The starting design was an 87-residue helical minibinder set against a calcium-binding protein from a Chloroflexaceae bacterium. Every structure and every binding outcome described here was predicted by computation, not measured.

Target sequence: MSEGGSRLYGGAGDDSFFLGTGDRIVGGAGDDLIFAGVGGDNVITGGSGADEFWIANAETPLQPNTITDFTVGEDVIGIGIVGTSFGDLALSEADGTTAIALGGNTLALLLGVPVSSLSATNFVFA

Starting design: RRKEYIARLRSLLAELSKAEEGSEEFKKVAKKLKELVKEARREFGISAKEAEDFLENFYRNSGNSSEYSKSIIASAVTFLLRKVKKQ

The predicted pose of the binder on its target:
Amino acid sequence: MSEGGSRLYGGAGDDSFFLGTGDRIVGGAGDDLIFAGVGGDNVITGGSGADEFWIANAETPLQPNTITDFTVGEDVIGIGIVGTSFGDLALSEADGTTAIALGGNTLALLLGVPVSSLSATNFVFA
Amino acid sequence: RRKEYIARLRSLLAELSKAEEGSEEFKKVAKKLKELVKEARREFGISAKEAEDFLENFYRNSGNSSEYSKSIIASAVTFLLRKVKKQ
Repeated sequence: MSEGGSRLYGGAGDDSFFLGTGDRIVGGAGDDLIFAGVGGDNVITGGSGADEFWIANAETPLQPNTITDFTVGEDVIGIGIVGTSFGDLALSEADGTTAIALGGNTLALLLGVPVSSLSATNFVFA
Repeated sequence: RRKEYIARLRSLLAELSKAEEGSEEFKKVAKKLKELVKEARREFGISAKEAEDFLENFYRNSGNSSEYSKSIIASAVTFLLRKVKKQ
């Protein structure tokens, strides 16, 4: 019996995922677009390909999202809050994991990604 | 035409970020989004099947649009921005 609103697999091809709160997904192959809901707490594995993780849409999520396999130079982070630029983000690192924050709210954790590997080029803004 | 459409989406996203879920302002944003989805399909050839499913879901609620999720609308607007800007 499944309790969450989990969507497990995207399959082959370029897919779009619209997540709610507490979802666990694997994007699969292809260049995927993944939009996290306001509730947050999603655990996202993009899979192969150039994936886009839109970790905030209109407002910051209530709980941080977790991205398990962000690939620097291939994947990008999307911020869907108007008026936001890279300079507004606070990036920090603990135990090899980057935390991305805006206005004191953590938007996402990028597991295994050192903060030194990130720059404005890894982000897109609405 | 594309630049103006993108500007309208950004304006809508800004309105959404300030609108309290269930308010009159929120309902106006939802109505504007429906119009912008139709325009994207007609003018830019955007396959909006997934976005249409989201919009159809929130318009089919119990006869009261005030219960629509802000997450669903925000994700739909961001999706359209991404799709139109990438073309």

The binder sat on the target mainly through its first and fourth helices. On helix 1, L13, A14, L16 and S17 lay against the target's loop residues A58 and V82. On helix 4, S75, T78, F79 and R82 covered a hydrophobic patch formed by the target's F18, L33, F35 and W54. Salt bridges joined binder K70 to target E59, and binder R82 and K86 to target E52. Each new design was compared with the baseline, the best design up to that point. Substitutions always refer to the binder.

The first design carried K85Y, near the end of helix 4, where the lysine made a hydrogen bond to the backbone of target F125. Computed binding went down, and the starting design remained the baseline. The variant could not be placed on the target with confidence, so the cause is uncertain, though a rigid aromatic ring may fit this edge less easily than a flexible lysine.

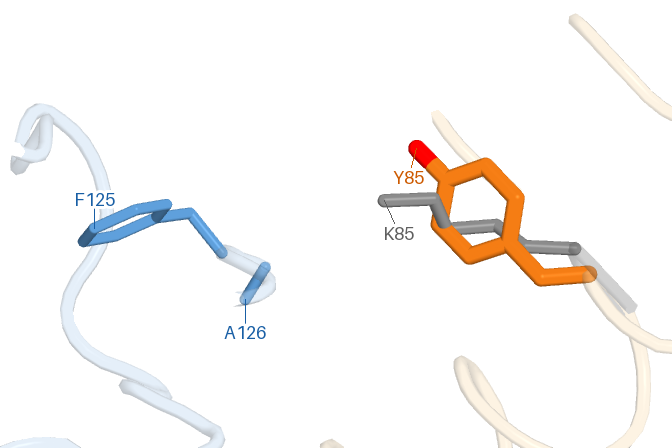
K85Y near target F125 and A126, with the variant overlaid on the earlier pose, the old side chain in gray, the new one in orange and target residues in blue. Dashes in these pictures mark polar contacts in a single prediction; the discussion ignores those that don't recur across predictions.

S17Q replaced a helix 1 serine that touched only target A58. The result was a predicted gain, and this design became the baseline. Glutamine kept A58, reached the target's I81 and V82, and formed a hydrogen bond to the V82 backbone. Its length probably let it pack along the loop while pairing with a backbone group beyond the serine's reach. The gain came even though binder K85 lost its hydrogen bond and R82 left target L33.

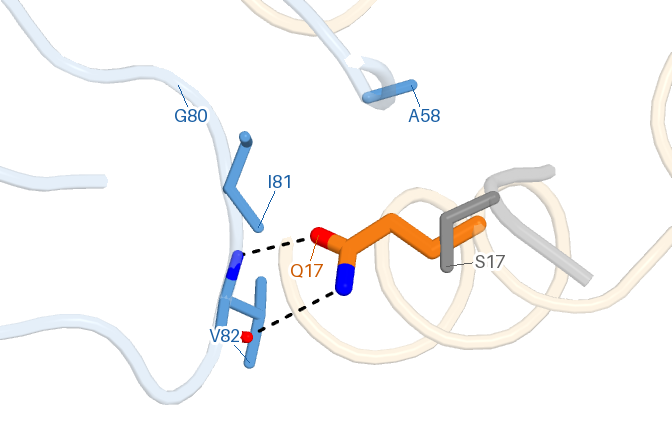
S17Q with target A58, G80, I81 and V82.

E67L altered a loop glutamate with no persistent target contact. Computed binding held steady and the baseline stood. Leucine also stayed clear of the target, so its hydrophobic surface apparently had nothing to cover.

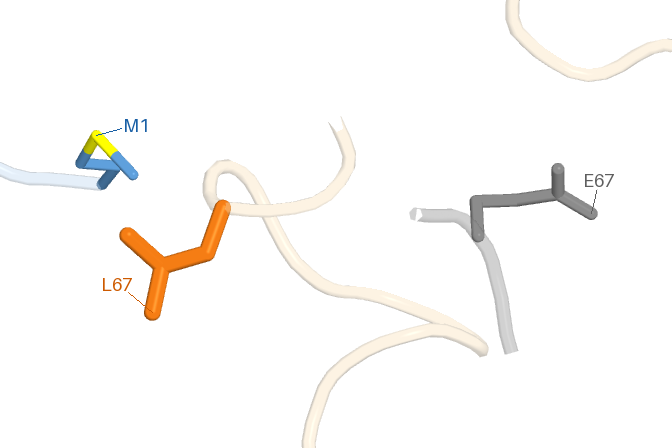
E67L and target M1, with the earlier binder overlaid on the new pose.

Q17E changed the glutamine that lay along target A58, I81 and V82 and bonded to the V82 backbone. The prediction was essentially unchanged, and glutamine was kept. Glutamate made the same contacts, hydrogen bond included, which suggests that reach and a polar tip mattered more here than charge.

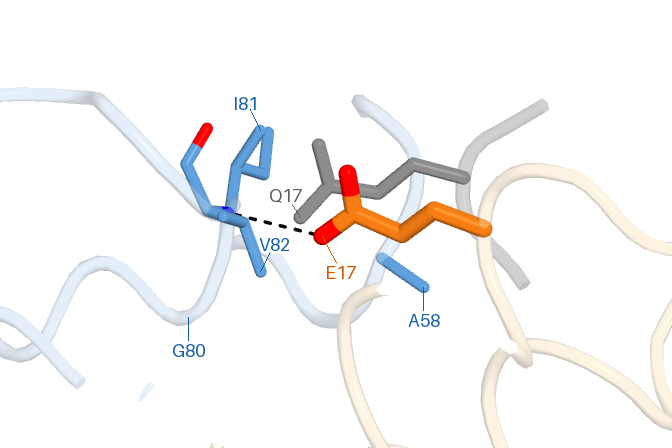
Q17E with target A58, G80, I81 and V82.

In S75D, the residue replaced was a helix 4 serine resting on target F18. This brought a predicted loss, and the serine stayed. Aspartate still touched F18 and added a hydrogen bond to target N57. A likely explanation is that stripping water from a charged group beside an aromatic patch cost more than the new bond returned.

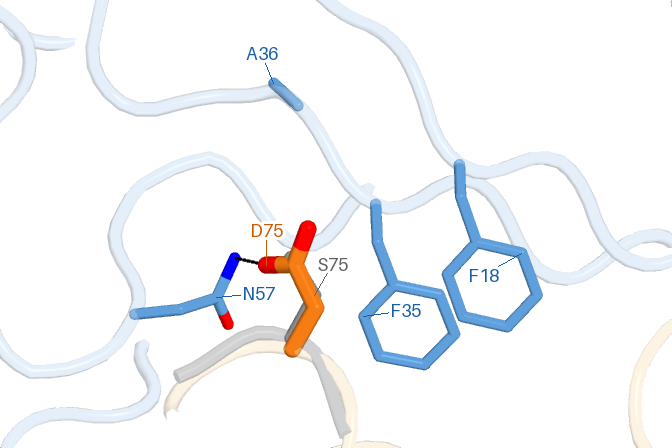
S75D with target F18, F35, A36 and N57.

The next design combined R10M+F54A+S75E+T78S. In the baseline, R10 bonded to the backbone of target A126, F54 and S75 touched target F18, and T78 lay on target F35 and W54 while bonding to N57. Computed binding fell sharply, and the set was discarded. No reliable pose emerged. The substitutions removed a hydrogen-bonding side chain, shrank packing residues and again put a charge at position 75, but their effects cannot be separated.

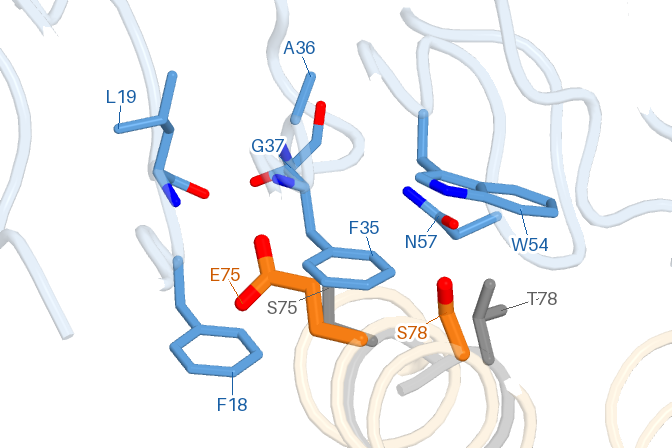
T78S and S75E near target F18, F35, W54 and N57, with the variant overlaid on the earlier pose.

T78I changed that same threonine alone, with its packing on target F35 and W54 and its hydrogen bond to N57. Computed binding went up, making this the new baseline. Isoleucine gave up the hydrogen bond but packed against F35, W54, N57 and G80 of the target. It branches at the beta carbon as threonine does, so it probably preserved the fit while offering more nonpolar surface to the aromatic rings.

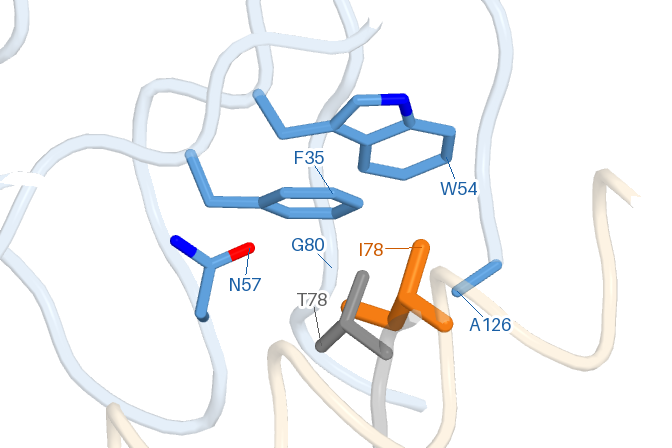
T78I with target F35, W54, N57, G80 and A126.

K27V lay in helix 2, where the lysine did not engage the target. There was no appreciable predicted change, and it was not adopted. The valine was likewise away from the interface.

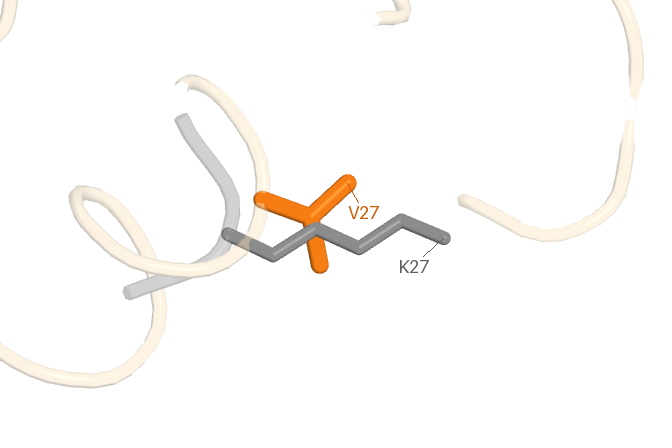
K27V, with no target residue close enough to show.

R41E reversed the charge of another helix 2 residue that had no lasting target contact. Computed binding stayed level, leaving the baseline in place. The glutamate found no partner, and a hydrogen bond that appeared between binder E50 and target S16 brought no evident benefit.

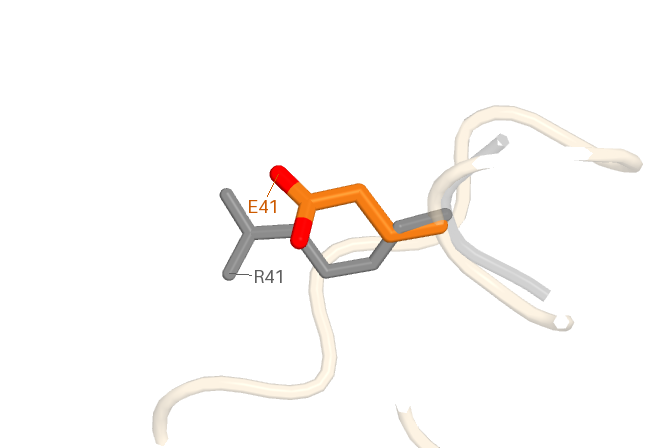
R41E, with no target residue in range.

R1D+L13I+S62G+I72N changed one interface residue, L13, which touched target V82, along with two loop residues and a helix 4 residue that made no regular target contact. Together they produced a predicted gain, and all four entered the baseline. I13 still met V82, and the other three remained out of contact. Elsewhere, binder R10 now packed against target A126 and Y68 against target V38, while F54 left target F18. The binder may have settled a little differently, but no single substitution can be credited.

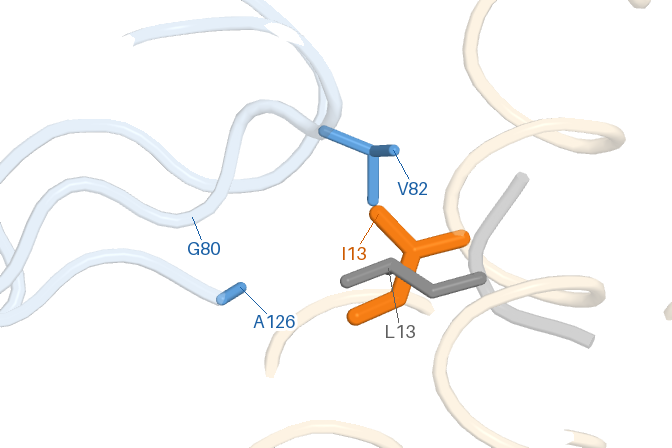
L13I with target G80, V82 and A126.

Y5F removed the hydroxyl from a helix 1 tyrosine that did not touch the target. Computed binding went down, so tyrosine was retained. Phenylalanine made no contact either. Binder S71 gained contact with target E59, but R10 lost its hydrogen bond to target A126 and Y68 moved off target V38. The effect seems indirect, and the contacts do not show how it arose.

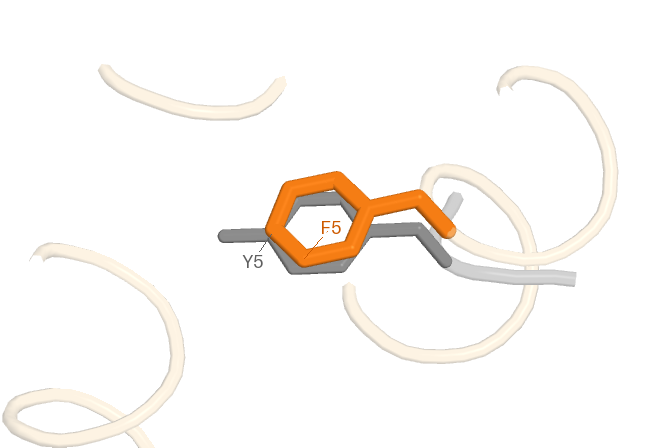
Y5F, with no target residue nearby.

Another design carried I13V+E21D+Y68W+N72Q. Beforehand, I13 touched target V82, E21 sat near the like charge of target E59, Y68 lay across target V38, G39 and L62, and N72 had no target partner. The predicted loss was large, and none was kept. V13 still touched V82, D21 was clear of E59 and Q72 remained free, but W68 had none of the tyrosine's contacts. Binder R10 and E50 also lost packing, while binder N57 and I78 gained some. Losing the tyrosine's grip is a plausible cause, though this design did not isolate it.

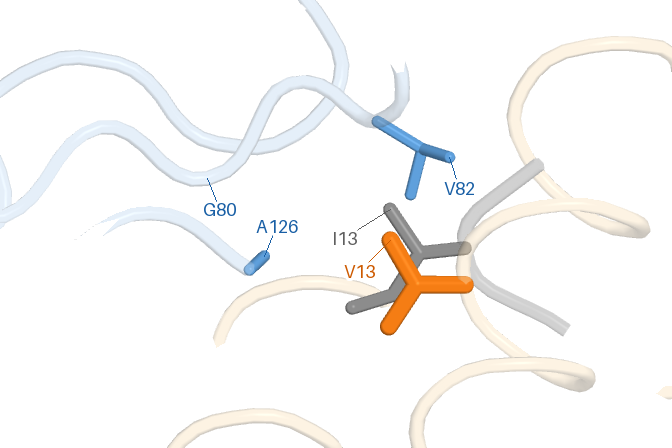
I13V with target G80, V82 and A126.

I78L exchanged the isoleucine packed on target F35, W54, N57 and G80 for its isomer. A predicted loss followed, and isoleucine stayed. Leucine touched the same residues, although binder Y68 slipped from target V38. Hydrophobicity alone was evidently insufficient, and branching farther from the backbone may have filled the site less snugly.

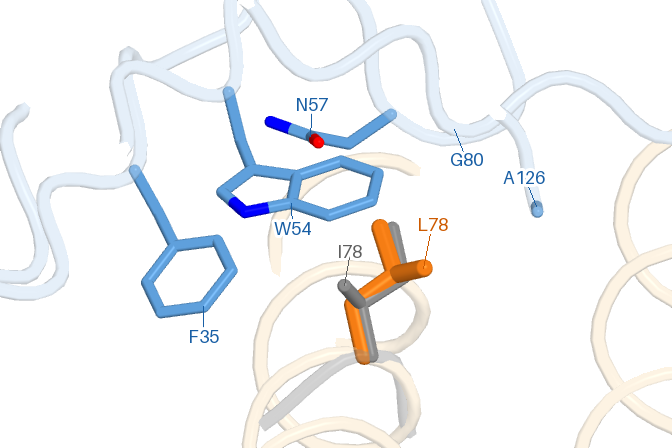
I78L with target F35, W54, N57, G80 and A126.

E67L was then tried on the current baseline, where the loop glutamate still lacked a target partner. Once more computed binding hardly moved, and the substitution was left out. The leucine again formed no stable contact.

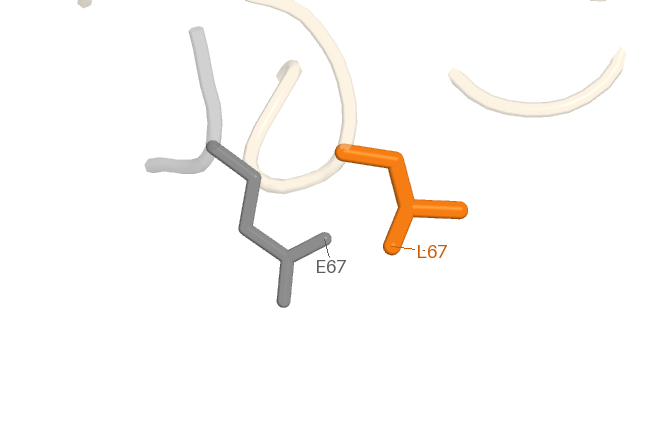
E67L, with the earlier binder overlaid on the new pose and no target residue in range.

K70H+S75W+F79I+K86Y ran along helix 4. K70 had touched target A58 and E59, and S75 had rested on target F18 and F35 while bonding to N57. F79 had covered target S16, F18, L33 and F35, and K86 had formed a salt bridge with target E52. Computed binding dropped steeply, and the baseline was unchanged. The complex could not be modelled with confidence. Crowding at position 75, loss of the ring at 79 and removal of positive charges near target glutamates could each have contributed.

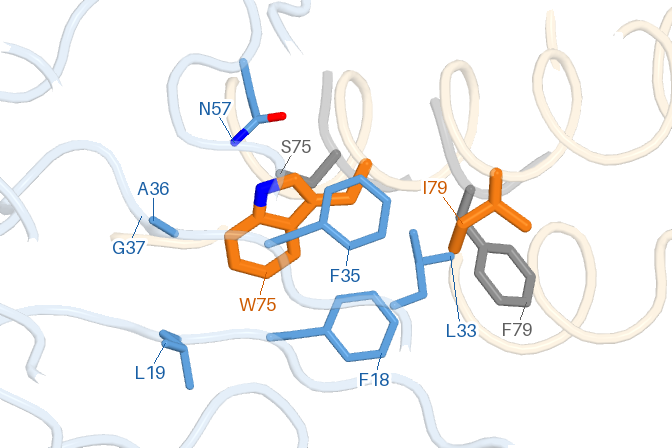
S75W and F79I with target F18, L33, F35 and N57.

Q17F returned to the glutamine that packed on target A58, I81 and V82 and bonded to the V82 backbone. It gave a large predicted loss and was set aside. Phenylalanine touched the same residues but could not form the hydrogen bond. Binder R10 also let go of target A126, and A14 of target V82, despite new contacts from binder S71, I78 and K83. Because serine had also lacked the bond, the size of the loss suggests that the bulky ring additionally disturbed the seating of helix 1.

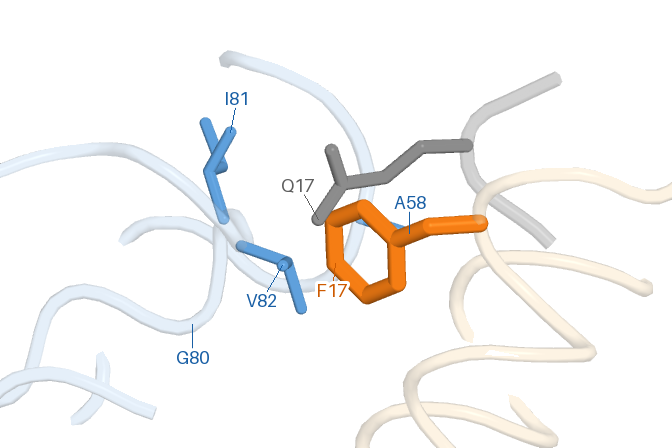
Q17F with target A58, G80, I81 and V82.

S47K added a positive charge at a loop serine that made no consistent target contact. The prediction showed no real difference, so serine remained. The lysine paired with nothing on the target.

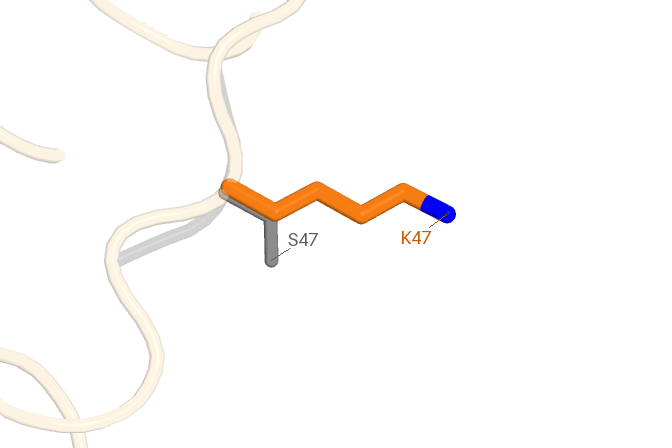
S47K, with no target residue close by.

S71L enlarged a helix 4 serine that sat against target V38. Computed binding went down markedly, and the substitution was rejected. Leucine touched more of the target, namely A36, G37, V38 and N57, and binder K70 formed a salt bridge with target E59. However, binder Y68 left target V38 while gaining G20, and S75 lost its hydrogen bond to target N57. The larger side chain probably acted as a wedge, gaining contacts by displacing its neighbors.

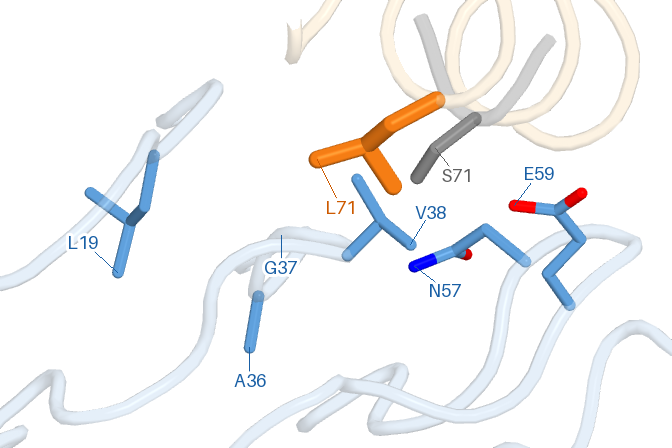
S71L with target A36, G37, V38 and N57.

The best design overall carried R1D+L13I+S17Q+S62G+I72N+T78I. It showed a large predicted gain over the start, and its interface was modelled with confidence.

Final design: DRKEYIARLRSLIAELQKAEEGSEEFKKVAKKLKELVKEARREFGISAKEAEDFLENFYRNGGNSSEYSKSNIASAVIFLLRKVKKQ

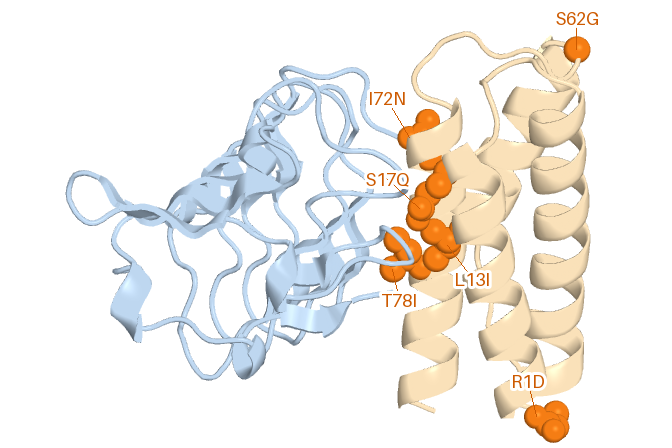
The final complex, with the target in pale blue, the binder in pale orange and side chains that differ from the start as orange spheres.

For this target, the predictions favor a hydrophobic center on helix 4 with polar contacts around it. At binder position 78, isoleucine is preferred to threonine or leucine against the target's F35 and W54. Beside it, F79 covers target F18, L33 and F35, though it was never varied alone. Position 17 favors a long side chain with a polar tip, glutamine or glutamate, that can reach the backbone of target V82. Positions 71 and 75 appear best left small and uncharged, as serine.

The favored model also keeps binder Y68 on the target's V38 loop, R10 at target A126, I13 and A14 on target V82, and R82 and K86 paired with target E52, although their individual contributions were not established. The predictions argue against an aromatic ring at 17, bulk at 71, a negative charge at 75, and the substitutions K85Y and Y5F. Single substitutions away from the interface brought no computed gain, and extra contacts were no guarantee of one, particularly when neighboring residues lost theirs.